# Editing a nanobody against a Thermococcus PqqD family protein

The target is a PqqD family protein from Thermococcus: MEESLLFSPFYKPKIKPLHIISYSDYALCYDYSTGRIFTVNKMGELVLKYSNGSLTIKEIANYVKKDIDEEIDIEIITKDILEFIKHLSKLGLLQNDKEACE

The starting nanobody, numbered sequentially along its chain: QVQLQESGGGLVQAGGSLRLSCAASGSTSSISAMGWYRQAPGKQRELVAVIEGILLRFADSVKGRFTISRDNAKNTVYLQMDSLRPEDTAVYYCNAADYSEGTKNYWGQGTQVTVSS

Modelled complex:
């Protein structure tokens, strides 16, 4: 069991502002702080939209599943989101969360 | 021990489309990323497209023309190639990468794509 899969069920990711350029099948994301560009699929665009500090990863996965027009297992969506959030954390793109004080 | 089976290559006229498939079998639970590389005669193998969950990487020369997707239940990756150009002519190799014990790469035997003008 990897530590990256142990994000609290109460954690609510909040992504720093990104410049996002959408295309039909993917999106380019520009990180203002480093000048890096990375590319995400359409699921990734939705995850970035919902990662506003108000939703848990499970809630994000549920919204993503409703928005996509494919029959994808929610467990697969959740795993992909967890790995993506872990990647964004390594890039310094997650904001600190104060939900415990609230 | 991962085995990759490619399909979908062939001859197509410029402006046409092809779809490549690559099915992974064996010890696939540790695969982190899958994708496609290509090698034209006299050139080095270069990245075409890679999918690692939500994250995608494309060669600049194929952005907007190629799409990559994955069917996790079948451990299969697809490369949809649209608006093909003669310079896309190459042997296309499927790759699977396993990052769990250092870096391990698995390669298919390659499939020829030929784009006629």
């Amino acid at each position: 069991m990897e530590e990256s899969l142990l994000f609290s069920p109460f954690y609510k990711p909040k992504i720093k502002p990104l410049h996002i350029i959408s295309y039909s099948d993917y999106a380019l994301c520009y990180d203002y702080s480093t000048g890096r560009i990375f590319t995400v699929n359409k699921m990734g665009e939705l995850v970035l939209k919902y990662s506003n500090g108000s939703l848990t990863i499970k809630e994000i996965a549920n919204y993503v599943k409703k928005d996509i027009d494919e029959e994808i297992d929610i467990e697969i969506i959740t795993k992909d989101i967890l790995e993506f959030i872990k990647h964004l954390s390594k890039l310094g793109l997650l904001q600190n969360d104060k939900e415990a004080c609230e | 021990q991962v085995q990759l089976q490619e399909s979908g290559g062939g001859l197509v006229q410029a402006g046409g489309s092809l779809r490549l498939s690559c099915a992974a079998s064996g010890s696939t639970s540790s695969i982190s990323a899958m994708g496609w590389y290509r090698q034209a005669p006299g050139k080095q193998r270069e990245l075409v497209a890679v999918i690692e969950g939500i994250l995608l990487r494309f060669a600049d020369s194929v952005k907007g023309r190629f799409t990559i997707s994955r069917d996790n239940a079948k451990n299969t990756v697809y490369l949809q190639m649209d608006s093909l150009r003669p310079e896309d002519t190459a042997v296309y190799y499927c790759n699977a990468a396993d990052y769990s014990e250092g870096t391990k790469n698995y390669w298919g035997q390659g499939t020829q794509v030929t784009v006629s003008s």

All structures and effects on binding described here come from computed models of the complex, not from measurements.

## Step 1: Positions 54, 55, 56 and 58

Four edits go into the nanobody's CDR2: Ile54 to His, Leu55 to Tyr, Leu56 to Asn and Phe58 to His. Predicted affinity is far lower, so the starting design remains the current lead.

Originally, Ile54 sits among the target's Val40, Met43, Gly44, Asp80, Ile81 and Phe84. Leu55 rests on target Phe84 and His87, Leu56 lies along Thr39 to Asn41, and Phe58 grazes Thr39. The variant cannot be placed reliably. More polar side chains probably suit this largely hydrophobic surface poorly, though no single edit can be blamed.

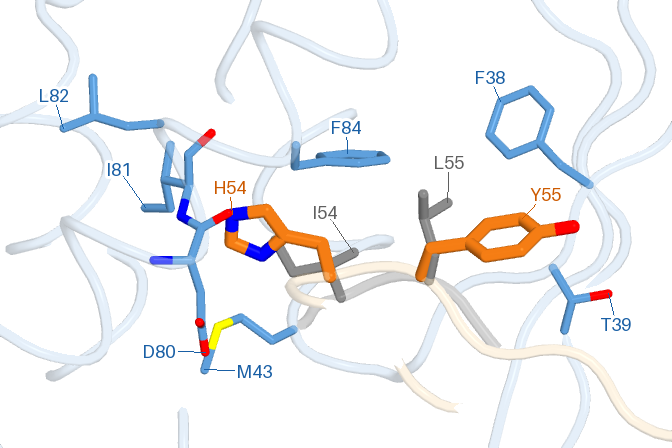
Ile54 to His and Leu55 to Tyr overlaid on the earlier pose, with old side chains gray, new ones orange and target residues, including Phe38, Met43 and Phe84, blue. The close-ups each come from a single predicted structure, whose polar contacts are dashed; the discussion ignores those that don't recur across predictions.

## Step 2: Position 53

Changing Gly53 to Ser makes predicted affinity much lower, and the edit is dropped. This CDR2 glycine only brushes the target's Asn41 and Asp80, yet with serine the model finds no dependable binding position. The loop in this design may rely on glycine's flexibility, but the contacts do not settle the cause.

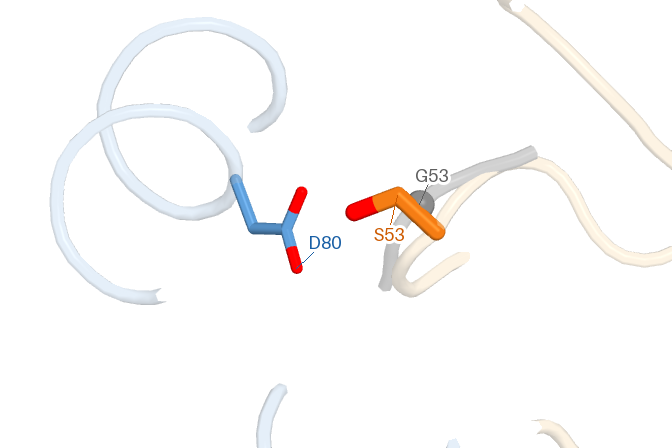
Gly53 to Ser, with the target's Asp80.

## Step 3: Position 54

Ile54 to Phe gives higher predicted affinity and becomes the current lead.

The backbone hydrogen bond to target Asn41 persists, as do contacts with Met43, Gly44, Asp80, Ile81 and Phe84. The residue gives up Val40 but now also presses against Asn41 and Val47, which suggests that the larger ring fills this mostly helical pocket better. Elsewhere, binder Glu52 gains contact with target His87, while framework Asn72 leaves target Ile76.

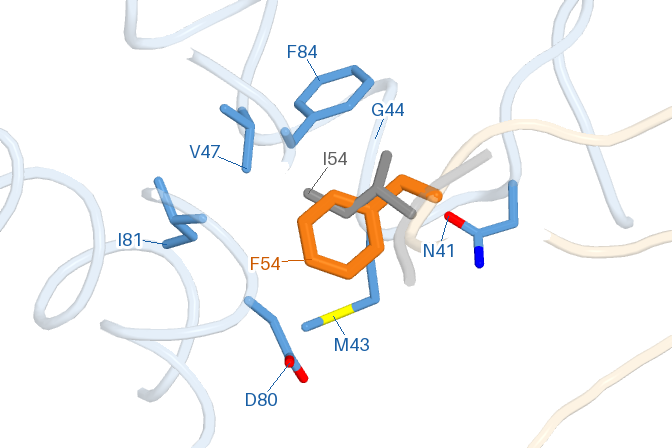
Ile54 to Phe among target residues including Met43, Val47, Ile81 and Phe84.

## Step 4: Positions 32, 54, 97 and 103

With Ser32 to Asp, Phe54 to Met, Ala97 to Val and Thr103 to Tyr, predicted affinity is far lower than the current lead's.

Met54 keeps the backbone bond and most pocket contacts, losing only the packing against target Asn41. Position 32 in CDR1 and positions 97 and 103 in CDR3 have no consistent target contact before or after. A flexible methionine may replace the ring poorly, but indirect effects of the other edits are also possible.

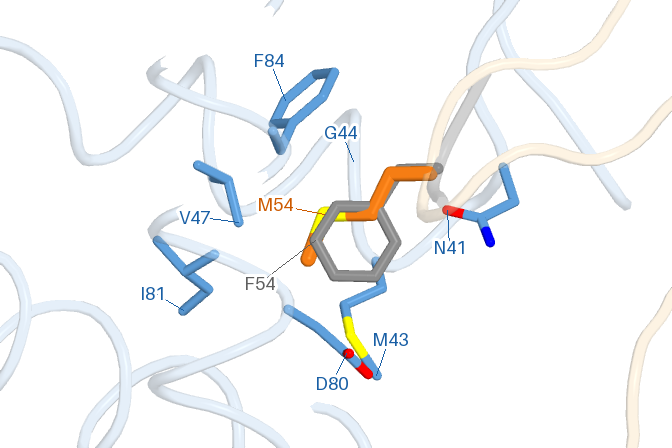
Phe54 to Met, with the target's Asn41, Met43, Val47 and Phe84.

## Step 5: Position 54

Phe54 to Lys leaves predicted affinity much lower, so phenylalanine stays. The ring lies against the target's Met43, Val47, Ile81 and Phe84, whereas the lysine variant has no trustworthy docking arrangement. Burying a charge among those nonpolar groups likely costs more than nearby target Asp80 could repay.

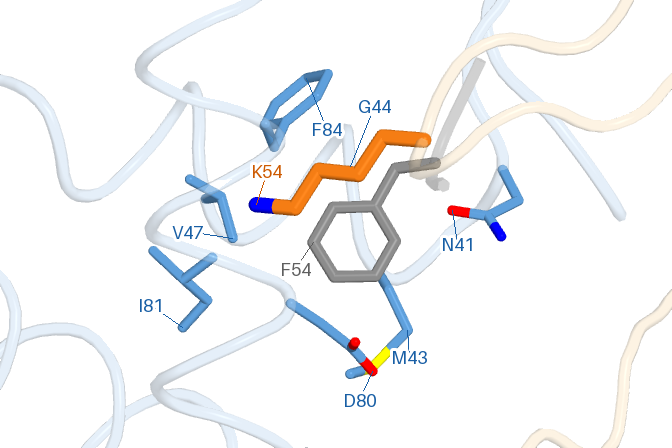
Phe54 to Lys superimposed on the earlier pose, near target Met43, Asp80 and Phe84.

## Step 6: Position 52

The edit is Glu52 to Phe, in CDR2, and predicted affinity comes out far lower. Both side chains touch the target's His87, so contact alone does not explain the loss. A carboxylate can make a polar interaction with histidine that a phenyl ring cannot, which may be the difference. Glu52 is retained.

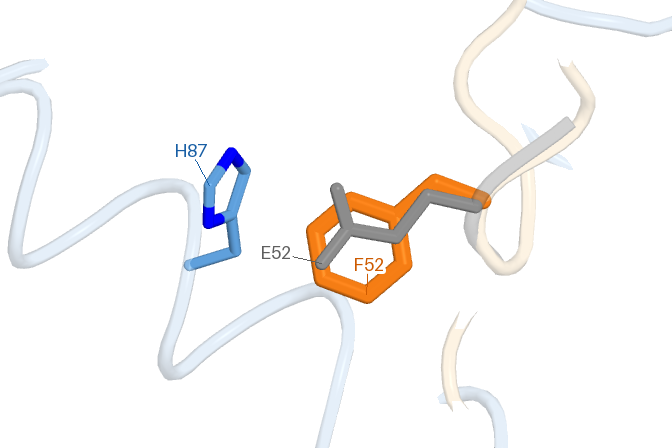
Glu52 to Phe beside the target's His87.

## Step 7: Position 54

After Phe54 to Tyr, predicted affinity is essentially unchanged, and the current lead keeps Phe54. Tyrosine makes the same backbone bond to target Asn41 and meets all the same pocket residues. The shared aromatic ring appears to be what counts, with the hydroxyl tolerated but adding no evident benefit.

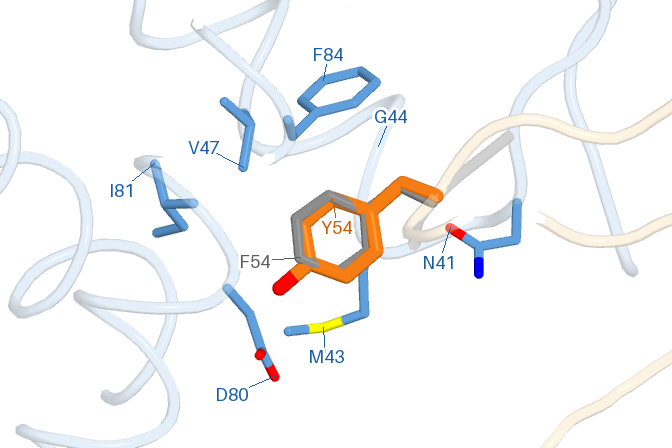
Phe54 to Tyr amid the target's Asn41, Val47, Asp80 and Phe84.

## Step 8: Positions 32, 54, 57 and 105

This step combines Ser32 to Asn, Phe54 to Met, Arg57 to Glu and Asn105 to Gln. Predicted affinity is lower, and none is kept.

Met54 again holds the backbone bond to target Asn41 while losing the packing there. The other positions, including the charge reversal at 57 in CDR2, make no lasting target contact in either form. Losing the ring is a plausible contributor, but it is not isolated.

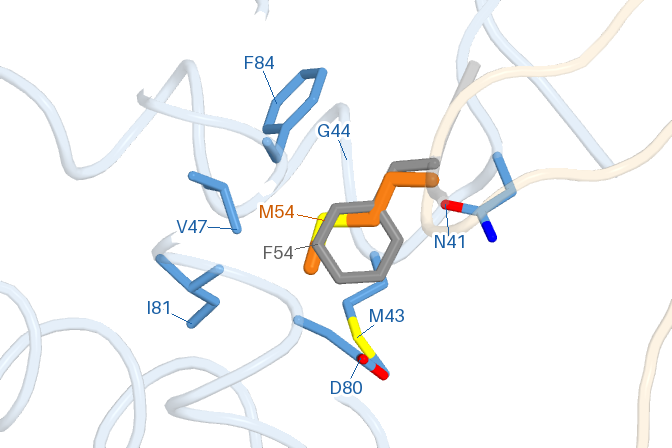
Phe54 to Met, shown with target Asn41, Gly44, Ile81 and Phe84.

## Step 9: Position 52

Glu52 to Tyr results in lower predicted affinity and is set aside. Like glutamate, tyrosine leans on the target's His87. The penalty is milder than with phenylalanine, perhaps because the hydroxyl restores some polarity, though it still lacks the negative charge.

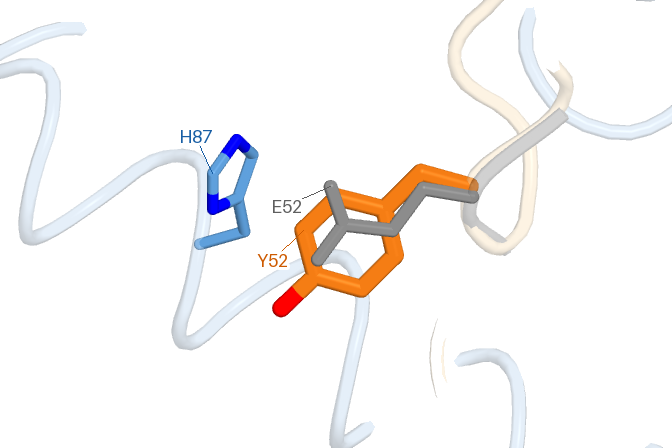
Glu52 to Tyr next to target His87.

## Step 10: Position 52

With Glu52 to Asn, predicted affinity is much lower. The shorter, neutral side chain only skims the target's His87, where glutamate makes fuller contact. Taken with the two aromatic replacements, this suggests that neither bulk nor polarity is enough, and that glutamate's combination of reach and charge is useful. The current lead stands.

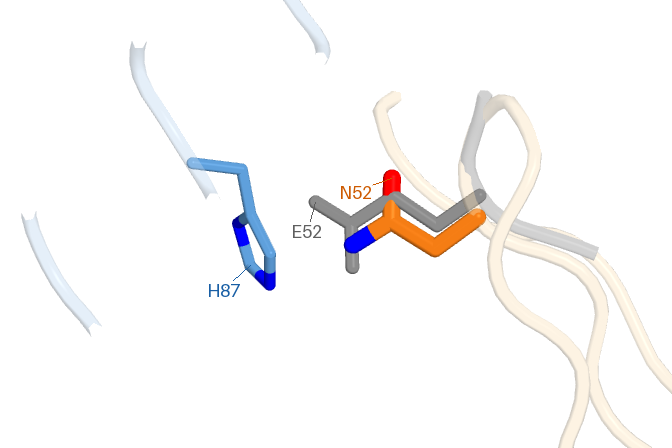
Glu52 to Asn and the target's His87.

## Step 11: Position 53

Gly53 to Ser, now alongside Phe54, yields higher predicted affinity and is carried into the current lead.

Glycine makes only glancing contact with target Asn41, whereas serine settles against His87. Binder Leu55 also gains target Leu91, hinting at a small shift in how the loop sits. The same edit is strongly unfavorable beside Ile54 in step 2, so its effect depends on its neighbor. Perhaps Phe54 seats the loop in a way that accommodates serine.

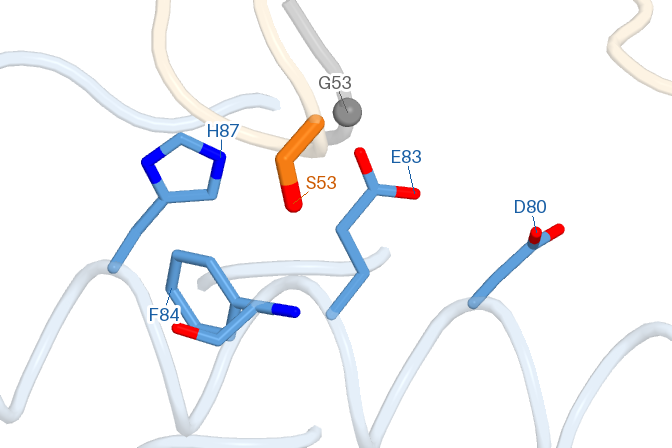
Gly53 to Ser, with target Asp80, Glu83, Phe84 and His87.

## Step 12: Positions 53, 54, 97 and 101

Together, Ser53 to Gly, Phe54 to Met, Ala97 to Val and Glu101 to Ala send predicted affinity far lower, and all are discarded.

Position 53 trades its contact with target His87 for a faint one with Asn41, and binder Leu55 loses target Leu91. Met54 keeps the pocket contacts and reaches target Val47, which Phe54 no longer does in the current lead. Neither CDR3 position engages the target steadily. Undoing step 11 probably accounts for part of the loss.

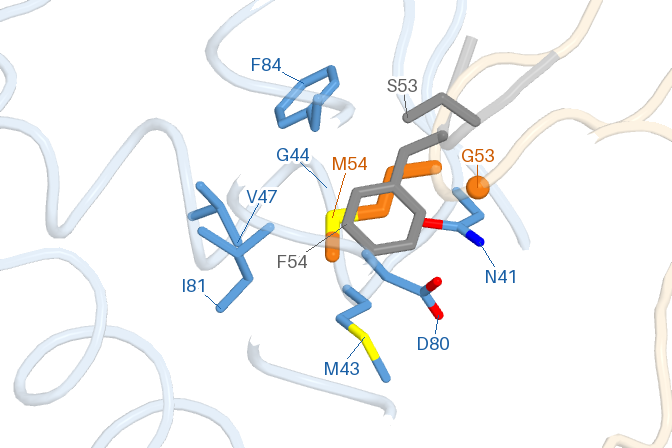
Phe54 to Met and Ser53 to Gly near the target's Asn41, Val47 and Phe84.

## Step 13: Positions 32, 53, 54 and 105

The edits are Ser32 to Asp, Ser53 to Gly, Phe54 to Met and Asn105 to Leu. Predicted affinity is much lower, leaving the current lead in place.

Gly53 gives up target His87, and Met54 retains the backbone bond to Asn41 without the packing. Binder Leu55, although unedited, loses both Phe38 and Leu91 on the target. Positions 32 and 105 still lack stable contacts. The set seems to loosen CDR2 beyond the edited residues.

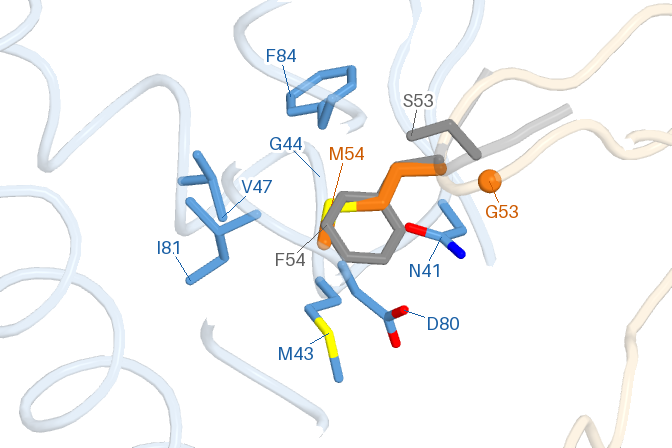
Phe54 to Met and Ser53 to Gly, with target Asn41, Met43 and Ile81.

## Step 14: Positions 52, 54, 55 and 56

Combining Glu52 to Asn, Phe54 to Met, Leu55 to Asn and Leu56 to Gln gives far lower predicted affinity, and nothing carries forward.

In the current lead, Leu55 covers the target's Phe38, Phe84, His87 and Leu91, while Leu56 forms a backbone hydrogen bond with Thr39. No convincing complex emerges for the variant. Turning both leucines into amides likely removes important hydrophobic packing, and Asn52 is already unfavorable alone in step 10.

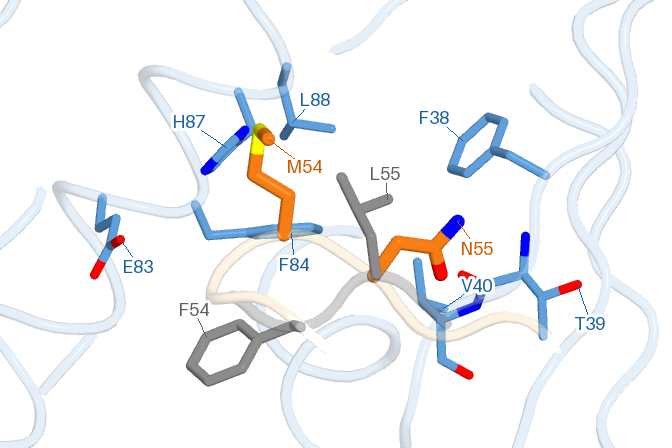
Phe54 to Met and Leu55 to Asn laid over the earlier pose, by target Phe38, Phe84 and His87.

## Step 15: Positions 52, 54, 55 and 56

For Glu52 to Asp, Phe54 to Leu, Leu55 to Ile and Leu56 to Trp, predicted affinity is far lower, so the current lead is unchanged.

The original residues span the target from Thr39 to the Met43 pocket and His87, but the variant's placement is too uncertain to assign contacts. Charge and hydrophobic character are broadly preserved, so length and shape probably matter too. Aspartate is shorter, leucine lacks the ring, isoleucine branches near the backbone and tryptophan is much bulkier.

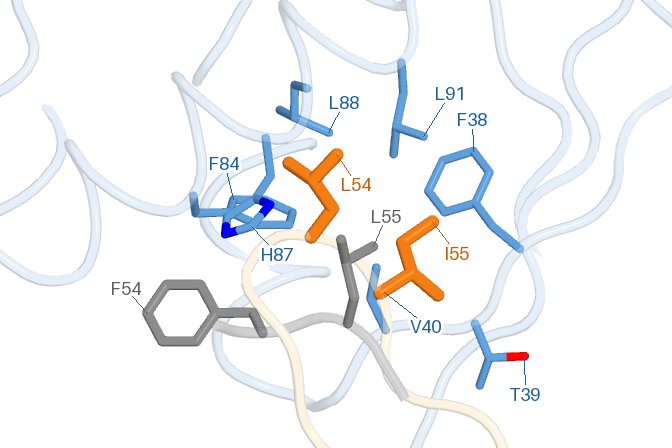
Phe54 to Leu and Leu55 to Ile overlaid on the earlier pose, with target Phe38, Phe84 and Leu91.

## Step 16: Position 55

Leu55 to Ser makes predicted affinity much lower and is not adopted. Leucine bridges the target's strand residue Phe38 and helical residues Phe84, His87 and Leu91. With serine, no reliable binding mode is found, presumably because a small polar side chain cannot cover that greasy patch.

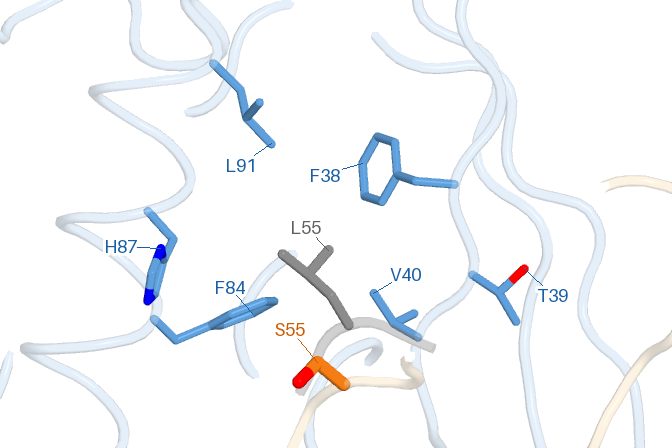
Leu55 to Ser, with the target's Phe38, Phe84, His87 and Leu91.

## Step 17: Position 56

On changing Leu56 to His, predicted affinity is far lower, and leucine stays. Leu56 nestles against target Thr39, Val40 and Asn41, while the histidine variant cannot be docked with confidence. Histidine could in principle make the same backbone bond to Thr39, so the leucine side chain probably helps hold that pairing in place.

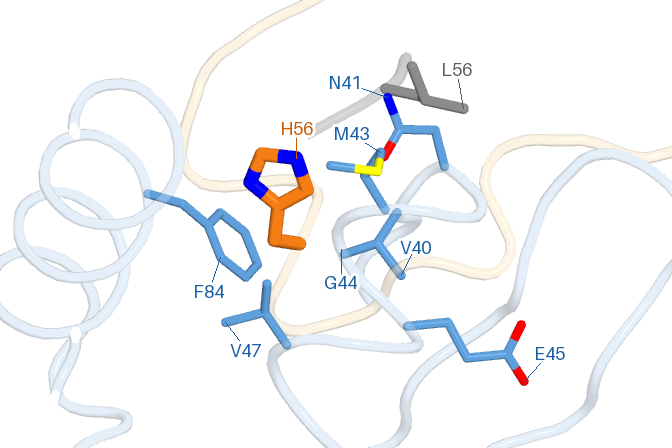
Leu56 to His superimposed on the earlier pose, near target Val40, Asn41 and Met43.

## Step 18: Positions 28, 55, 58 and 103

This step brings Thr28 to Val, Leu55 to Phe, Phe58 to Leu and Thr103 to Arg. Predicted affinity is higher, and all four enter the current lead.

Phe55 keeps the target's Phe38, Phe84, His87 and Leu91 and adds Val40 and Leu88. Leu58 meets target Tyr26, whereas Phe58 has no persistent partner in the preceding design. Positions 28 in CDR1 and 103 in CDR3 show no regular contact either way. Fuller hydrophobic packing at 55 and 58 is the likely explanation, although no edit is tested alone.

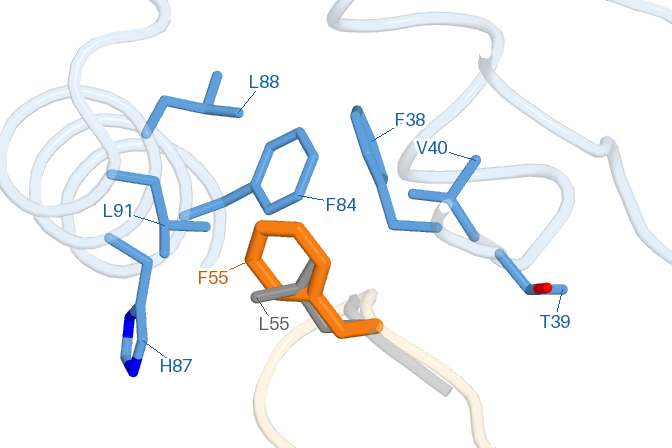
Leu55 to Phe among target Phe38, Val40, Phe84, Leu88 and Leu91.

## Step 19: Position 56

Leu56 to Ala produces much lower predicted affinity and is rejected. Leucine lies along the target's Thr39, Val40 and Asn41, and trimming it to a methyl group leaves no well-defined complex. Alongside the histidine result, this suggests that the position needs both nonpolar character and enough size.

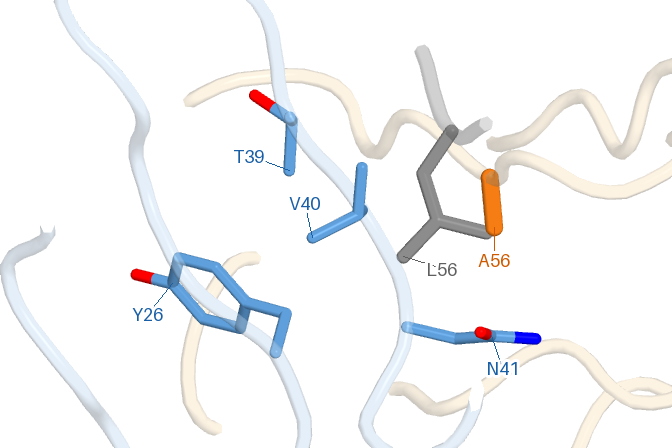
Leu56 to Ala laid over the earlier pose, with target Tyr26, Thr39, Val40 and Asn41.

## The resulting design and what the predictions favor

The best design is the one from step 18: QVQLQESGGGLVQAGGSLRLSCAASGSVSSISAMGWYRQAPGKQRELVAVIESFFLRLADSVKGRFTISRDNAKNTVYLQMDSLRPEDTAVYYCNAADYSEGRKNYWGQGTQVTVSS

It carries Thr28 to Val, Gly53 to Ser, Ile54 to Phe, Leu55 to Phe, Phe58 to Leu and Thr103 to Arg. Its predicted affinity is far higher than the starting design's, and its interface is modelled with confidence.

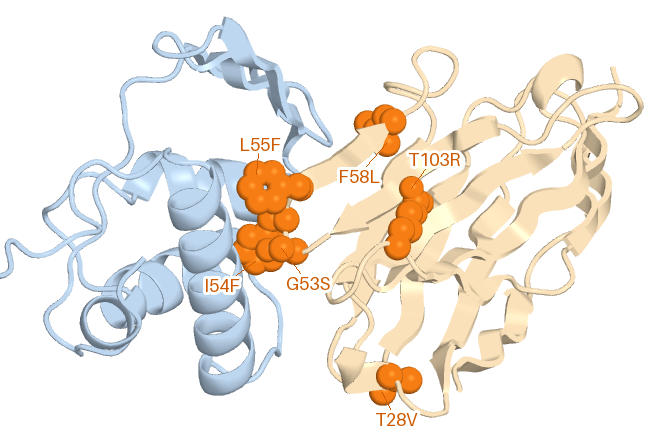
The whole final complex, with the target pale blue, the binder pale orange and side chains that differ from the start as orange spheres.

The predictions favor an interface carried by CDR2, with backbone hydrogen bonds from binder positions 54 and 56 to target Asn41 and Thr39. They favor Phe or Tyr at 54 for the pocket around target Met43, Ile81 and Phe84, and leucine at 56. Position 55 suits a large hydrophobic residue, Phe in the best design, spanning target Phe38 to Leu91. Glutamate is preferred at 52, where it hydrogen bonds to target His87 in the final model. Serine helps at 53 beside Phe54, but not beside Ile54.

Around that core, binder Leu58 and Lys63 rest on target Tyr26, while framework Thr67 and Asn72 hydrogen bond to target Asp25 and Asp80, respectively. Their individual contributions are untested.

The predictions argue against lysine at 54, serine at 55, histidine or alanine at 56, and aromatic residues or asparagine at 52. Met54 appears only in unfavorable combinations, though never alone. More broadly, they discourage making the hydrophobic stretch from 54 to 56 smaller or strongly polar.